Fitting an antibody to the helices and loops of an EamA domain protein

A surface of small residues, prolines and a few aromatic rings, with a lone arginine for charge, poses a chemical problem: a binder must cover its nonpolar parts without stranding polar groups that would otherwise bond to water. The site here belongs to an EamA domain-containing protein from Aspergillus, and the binder is an antibody Fv. All structures and binding effects are computed, and none is measured.

Target: MPQITQYLFTLQSLPLLGSGVYTLLFPASAAQSPYFPLRGVSAGTIQAMSLSSLTLGTFYAIAAYQNNIPLMVATVPTRLLAAVVFYRTGEAAWRKVAPFEAVMGVVTALGVWFGR

Starting antibody: VH: QVQLQQSDAELVKPGASVKISCKASGYTFTDYYMHWAKQKPEQGLEWIGYINPRNGETKYNEKFKGKATLTADKSSSTAYMQLNSLTSEDSAVYFCKRDGGDHWGQGTTLTVSS VL: DIQMTQSPASLSVSVGETVTITCRASENIFGFLAWYQQKQGKSPQLLVYAADDLEDGVPSRFSGSGSGTQYSLKINSLQSEDFGSYYCQHEFLDRLTFGGGTRLEIK

Antibody residues carry H: or L: for the heavy or light chain, each numbered sequentially; target residues have no prefix. Each candidate is made from, and compared with, the best design so far, the incumbent.

The first candidate, H:p.Asp31Leu, is expected to be a weaker binder. H:Asp31 rests against Ser42 and shares a main-chain hydrogen bond with Ala43. The variant cannot be placed reliably, so its contacts are unknown, but leucine may be a poor neighbour for the serine hydroxyl.

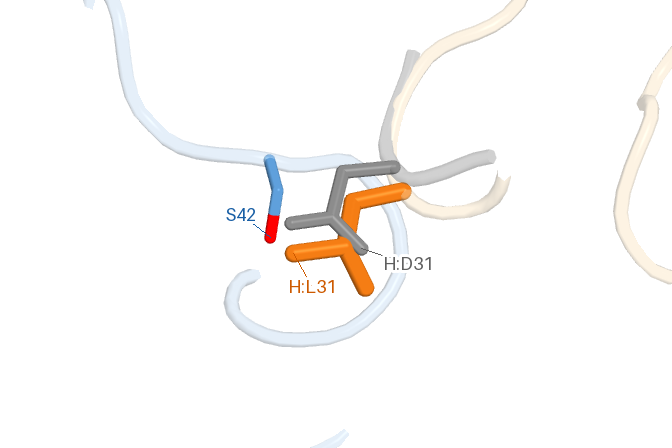
H:p.Asp31Leu beside Ser42, with the old side chain gray, the new one orange and target residues blue. These views use one predicted model apiece and draw its polar contacts as dashes; the discussion ignores those that don't recur across predictions.

With L:p.Asp94Glu, predicted affinity falls. L:Asp94, in CDR-L3, touches Phe26 and Ala28 and hydrogen-bonds to the backbone of Ala28 and Ser29. Glutamate leaves the binding geometry uncertain. It keeps the charge, which suggests that reach matters here.

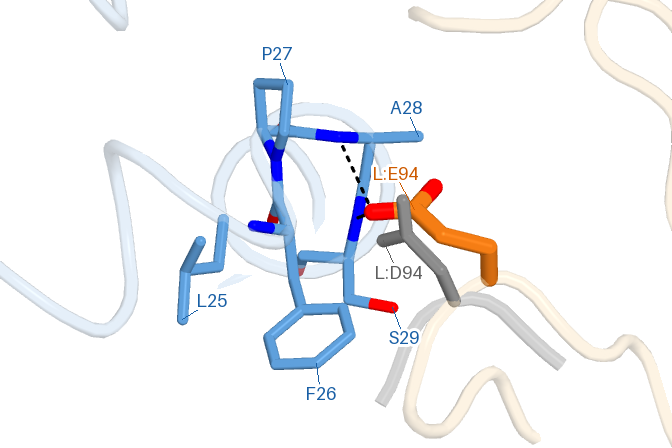
L:p.Asp94Glu with target residues Leu25 to Ser29.

At the same position, L:p.Asp94Arg comes out far behind in the prediction. No dependable arrangement emerges. Arginine is longer still and cannot accept hydrogen bonds as aspartate does, so both replacements point to a preference for a short acceptor.

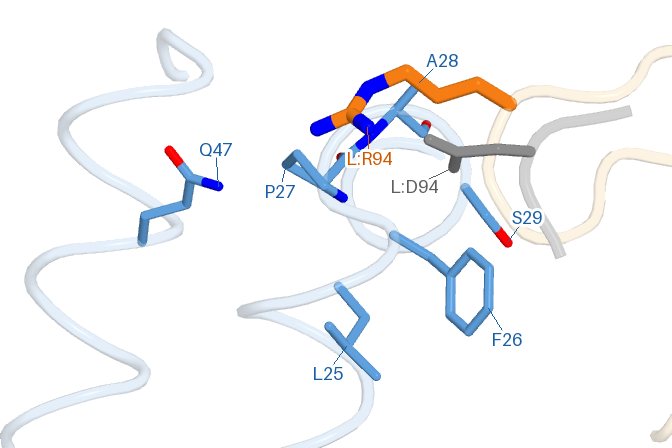
L:p.Asp94Arg, overlaid on the earlier pose, near Phe26, Ala28 and Ser29.

Predicted binding is greatly reduced by H:p.Asp31Arg + H:p.Tyr32Arg + L:p.Tyr49Glu. H:Tyr32 normally bonds to the Gly40 backbone and lies against Val41 and Ser42, while L:Tyr49 leans on Arg39. Glutamate could in principle pair with Arg39, but no credible complex shows it. Exchanging two rings for charges may be costly, although the three edits cannot be separated.

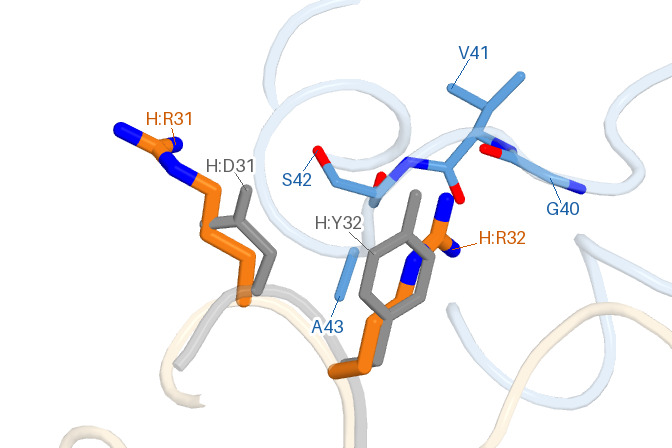
H:p.Tyr32Arg and H:p.Asp31Arg, overlaid on the earlier pose, beside Gly40 to Ala43.

H:p.Asp99Asn + L:p.Gly31Asp + L:p.Phe32His gives a lower predicted affinity. In the incumbent, H:Asp99 touches Ala28, L:Gly31 grazes Pro34, and L:Phe32 spreads across Gln32, Ser33, Pro34 and Tyr35. The new contacts are unresolved; a smaller, more polar ring might cover that stretch less well.

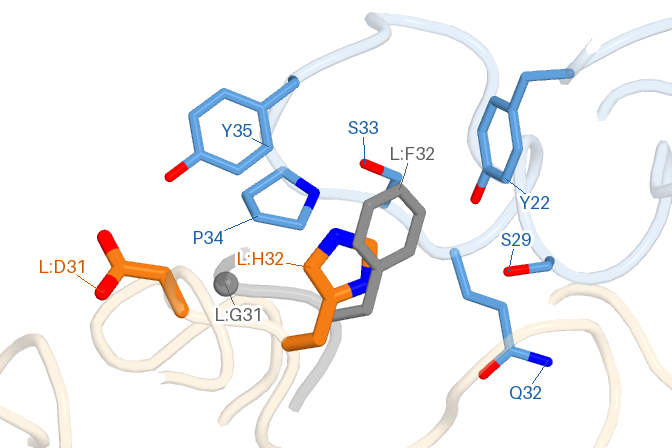
L:p.Phe32His and L:p.Gly31Asp near Tyr22, Ser29 and Gln32 to Tyr35.

The pair L:p.Phe32Asp + L:p.Tyr49Arg is expected to be a much weaker binder. Its position on the target is doubtful. Plausibly, a carboxylate cannot replace the ring against Pro34 and Tyr35, and the new arginine repels Arg39. Either could explain the loss.

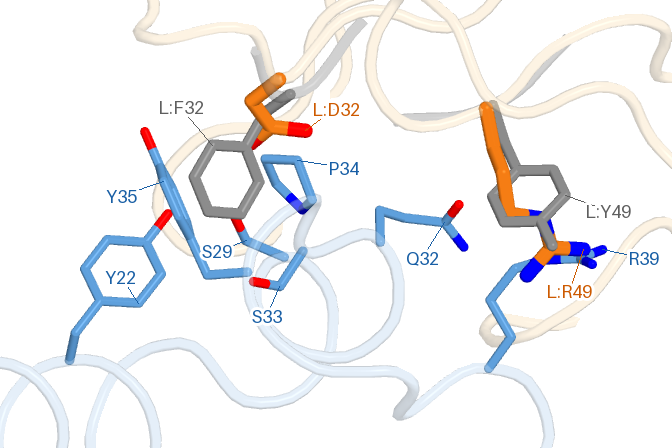
L:p.Phe32Asp and L:p.Tyr49Arg, overlaid on the earlier pose, with Gln32 to Tyr35 and Arg39.

L:p.Leu93Gln leaves predicted binding essentially unchanged, and the incumbent stays. Like leucine, glutamine contacts Tyr22 and Phe26 and bonds through its main chain to Ser29; it adds a main-chain bond to Tyr22. A hydrophobic side chain seems unnecessary here.

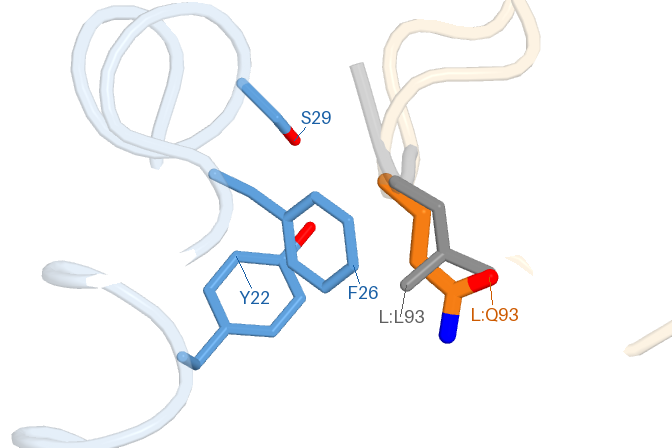
L:p.Leu93Gln with Tyr22, Phe26 and Ser29.

For H:p.Asp99Glu + L:p.Phe32Met, predicted binding is reduced, and no trustworthy pose is found. Methionine is nonpolar but lacks the flat face that L:Phe32 presents to Gln32 through Tyr35. The longer acid beside Ala28 may also be responsible.

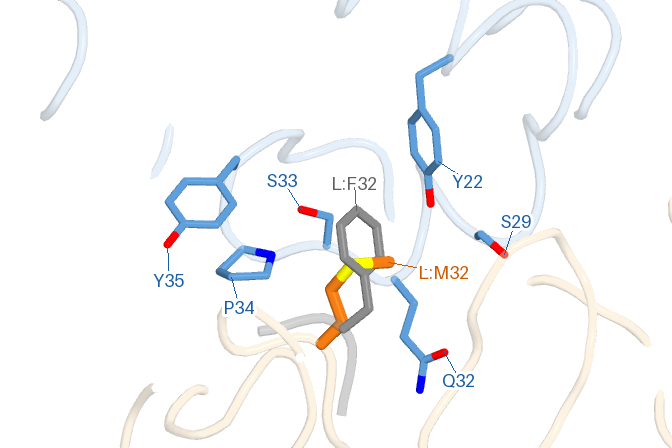
L:p.Phe32Met near Tyr22, Ser29 and Gln32 to Tyr35.

Predicted affinity falls sharply with H:p.Tyr32Leu + L:p.Gly31Ser + L:p.Phe92Lys. Leucine has no hydroxyl to offer the Gly40 backbone. The two light-chain positions had only glancing contacts, with Pro34 and with Tyr22 and Ser29 respectively. Without a reliable complex, the lost hydrogen bond is just one possible cause.

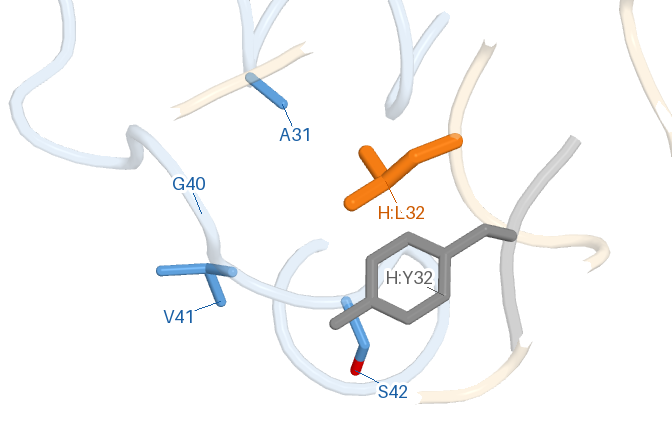
H:p.Tyr32Leu with Ala31, Gly40, Val41 and Ser42.

H:p.Tyr32Phe + H:p.Asp99Leu + L:p.Ala50Gly comes out behind in the prediction, its placement unsettled. The ring at H:32 survives, but the hydroxyl for Gly40 does not. The candidate also puts a nonpolar group beside Ala28 and removes the L:Ala50 methyl from Pro34, so the hydroxyl's worth is not isolated.

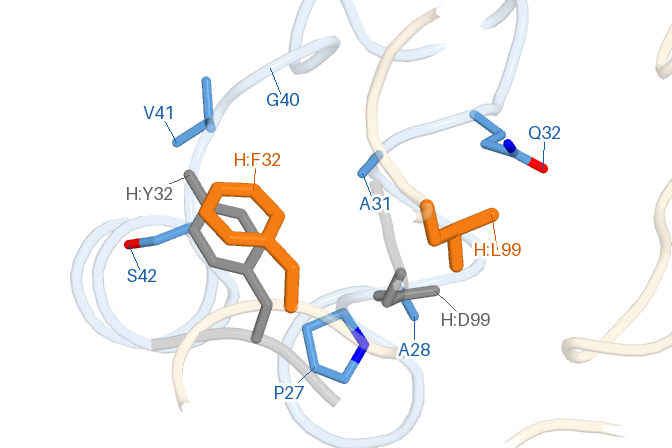
H:p.Tyr32Phe and H:p.Asp99Leu near Ala28 and Gly40 to Ser42.

With H:p.Arg98Asp, predicted binding is improved, and this candidate becomes the incumbent. Neither residue contacts the target consistently, and L:Glu91 loses its contact with Gln32, so the contacts do not explain the gain. Reversing the charge might reshape CDR-H3 or better suit a site containing Arg39.

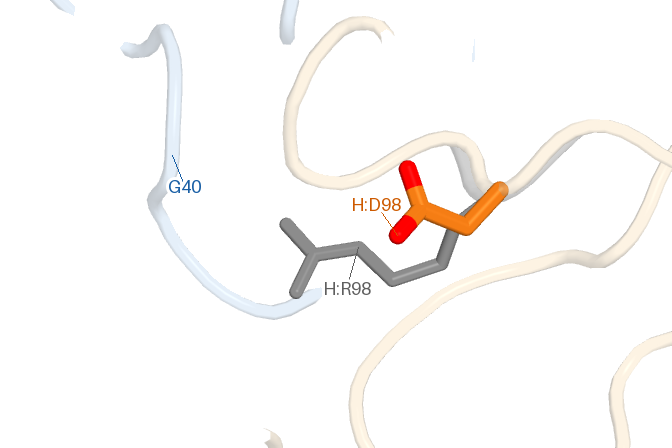
H:p.Arg98Asp with Gly40.

H:p.Gly100Asp + L:p.Phe92Arg is expected to bind far more weakly. H:Gly100 had brushed Gly40, and L:Phe92 had lain against Tyr22. The new interface cannot be read with confidence; losing that aromatic pairing or constraining the glycine position could each contribute.

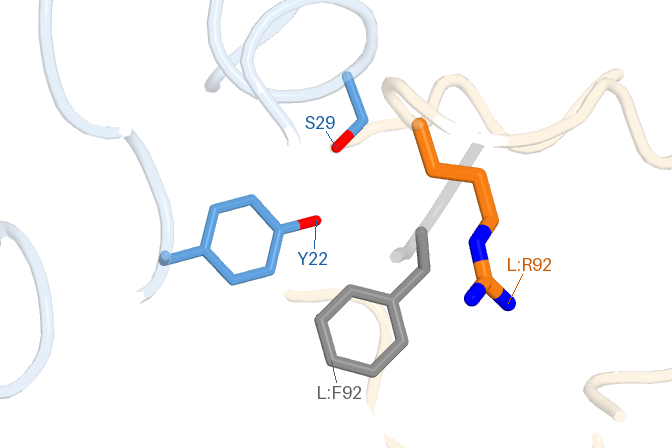
L:p.Phe92Arg, overlaid on the earlier pose, with Tyr22 and Ser29.

Predicted affinity rises with H:p.Asp99Asn + H:p.Asp102Asn + L:p.Leu93Gly, and all three edits are carried forward. H:Asn99 keeps its contact with Ala28 and adds hydrogen bonds to that residue's backbone and, through its own main chain, to Gln32. H:Asn102 bonds to Gln32, where aspartate merely skimmed Arg39. L:Gly93 gives up packing against Tyr22 and Phe26 but makes main-chain bonds to Tyr22 and Ser29. Elsewhere, H:Tyr33 reaches Pro27 and L:Asp94 loses its bond to Ser29.

Amides can donate as well as accept hydrogen bonds, which may suit this largely uncharged patch. The credit is shared, however, and H:p.Asp99Asn also appeared in an earlier candidate that lost ground.

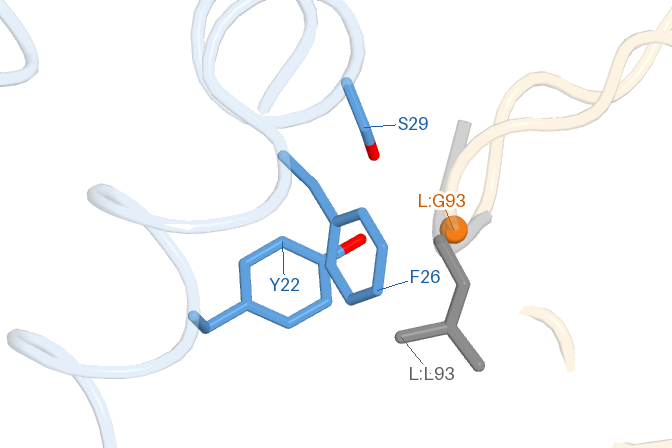
L:p.Leu93Gly with Tyr22, Phe26 and Ser29.

The single edit H:p.Tyr33Gln greatly reduces predicted binding. Tyrosine covers Pro27, Ala28 and Ala43, whereas glutamine scarcely reaches Ala28, and H:Asn99 loses its bond to the Ala28 backbone. A broad ring apparently both covers these small nonpolar residues and steadies the neighbouring hydrogen bond.

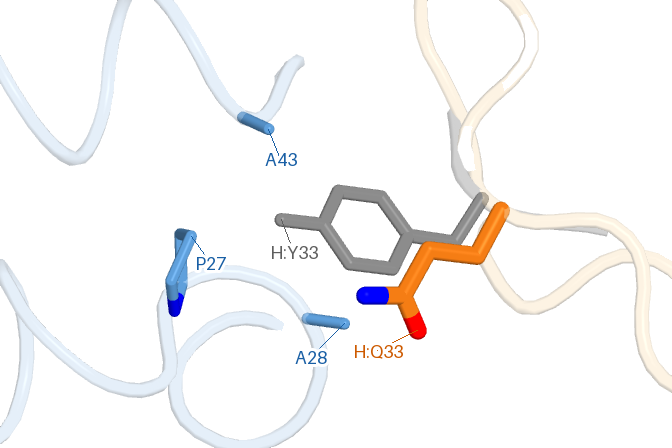
H:p.Tyr33Gln with Pro27, Ala28 and Ala43.

H:p.Gly100Glu + L:p.Leu96Tyr comes out ahead in the prediction and replaces the incumbent. L:Leu96 had no lasting target contact; tyrosine reaches Ser29, pressing against it and bonding to its backbone. H:Glu100, like the glycine before it, only grazes Arg39 and Gly40. The contacts suggest tyrosine as the source of the gain, but neither edit is tested alone.

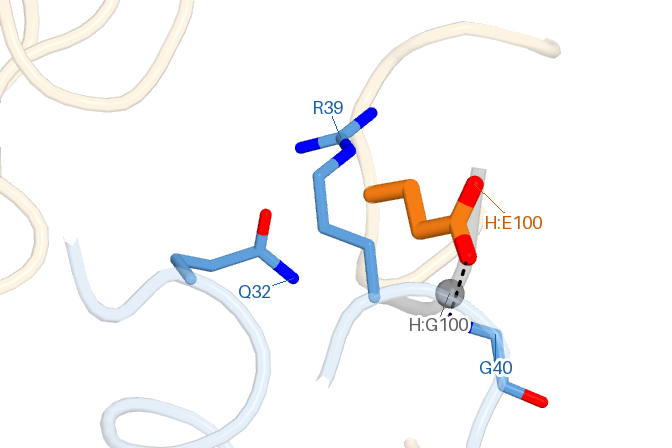
H:p.Gly100Glu near Gln32, Arg39 and Gly40, with the old binder overlaid on the new pose.

With H:p.Glu100Gly + L:p.Phe32Trp + L:p.Glu55Asp, predicted binding is about the same, so the incumbent is retained. Tryptophan keeps most of phenylalanine's contacts and adds hydrogen bonds to Ser29, and the H:Gly100 main chain bonds to Arg39. The shorter L:Asp55, however, loses the salt bridge that glutamate made with Arg39. Gains and losses may cancel.

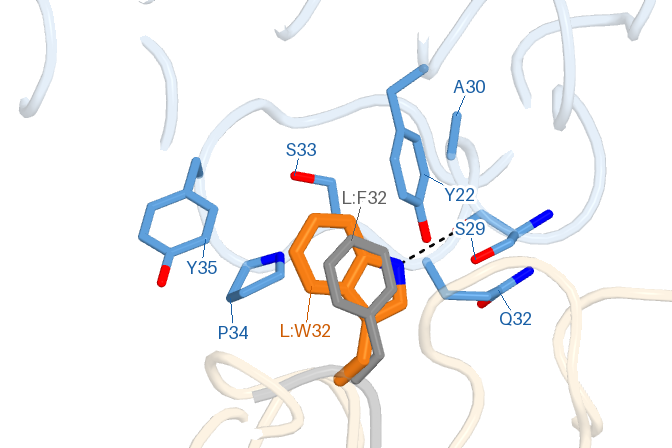
L:p.Phe32Trp near Tyr22, Ser29 and Gln32 to Tyr35.

The best design overall therefore carries H:p.Arg98Asp + H:p.Asp99Asn + H:p.Gly100Glu + H:p.Asp102Asn + L:p.Leu93Gly + L:p.Leu96Tyr. It is expected to be a much stronger binder than the starting antibody, although its modelled interface is only moderately certain.

Final antibody: VH: QVQLQQSDAELVKPGASVKISCKASGYTFTDYYMHWAKQKPEQGLEWIGYINPRNGETKYNEKFKGKATLTADKSSSTAYMQLNSLTSEDSAVYFCKDNEGNHWGQGTTLTVSS VL: DIQMTQSPASLSVSVGETVTITCRASENIFGFLAWYQQKQGKSPQLLVYAADDLEDGVPSRFSGSGSGTQYSLKINSLQSEDFGSYYCQHEFGDRYTFGGGTRLEIK

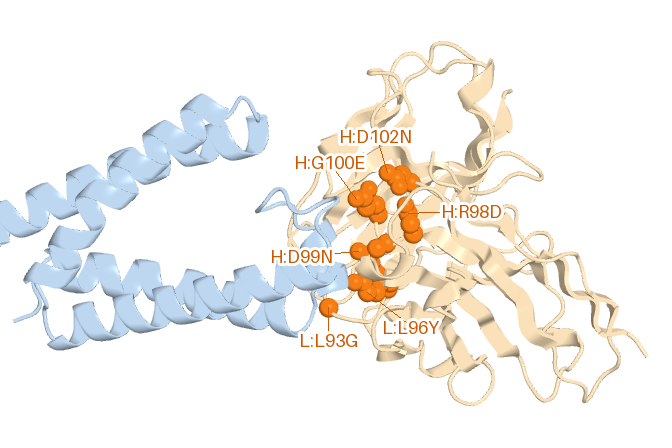
The final complex, with the target pale blue, the binder pale orange and side chains that differ from the start as orange spheres.

For this target, the predictions favor aromatic cover combined with hydrogen bonds to exposed backbone. The clearest case is H:Tyr33, over Pro27, Ala28 and Ala43. Evidence from combined edits supports tyrosine at H:32 for Gly40 to Ser42, phenylalanine or possibly tryptophan at L:32 for Gln32 to Tyr35, and tyrosine at L:96 for Ser29. Arg39 is met by the ring of L:Tyr49 and by L:Glu55, an acid long enough to reach it.

Around these, the predictions favor aspartate at H:31, H:98 and L:94, and asparagine at H:99 alongside its companion edits. L:93 appears to work through its main chain and tolerates varied side chains. The changes to avoid are lengthening L:Asp94, putting leucine at H:31, and exchanging interface rings for charged or flexible side chains; every candidate that introduces arginine or lysine is predicted to bind far more weakly.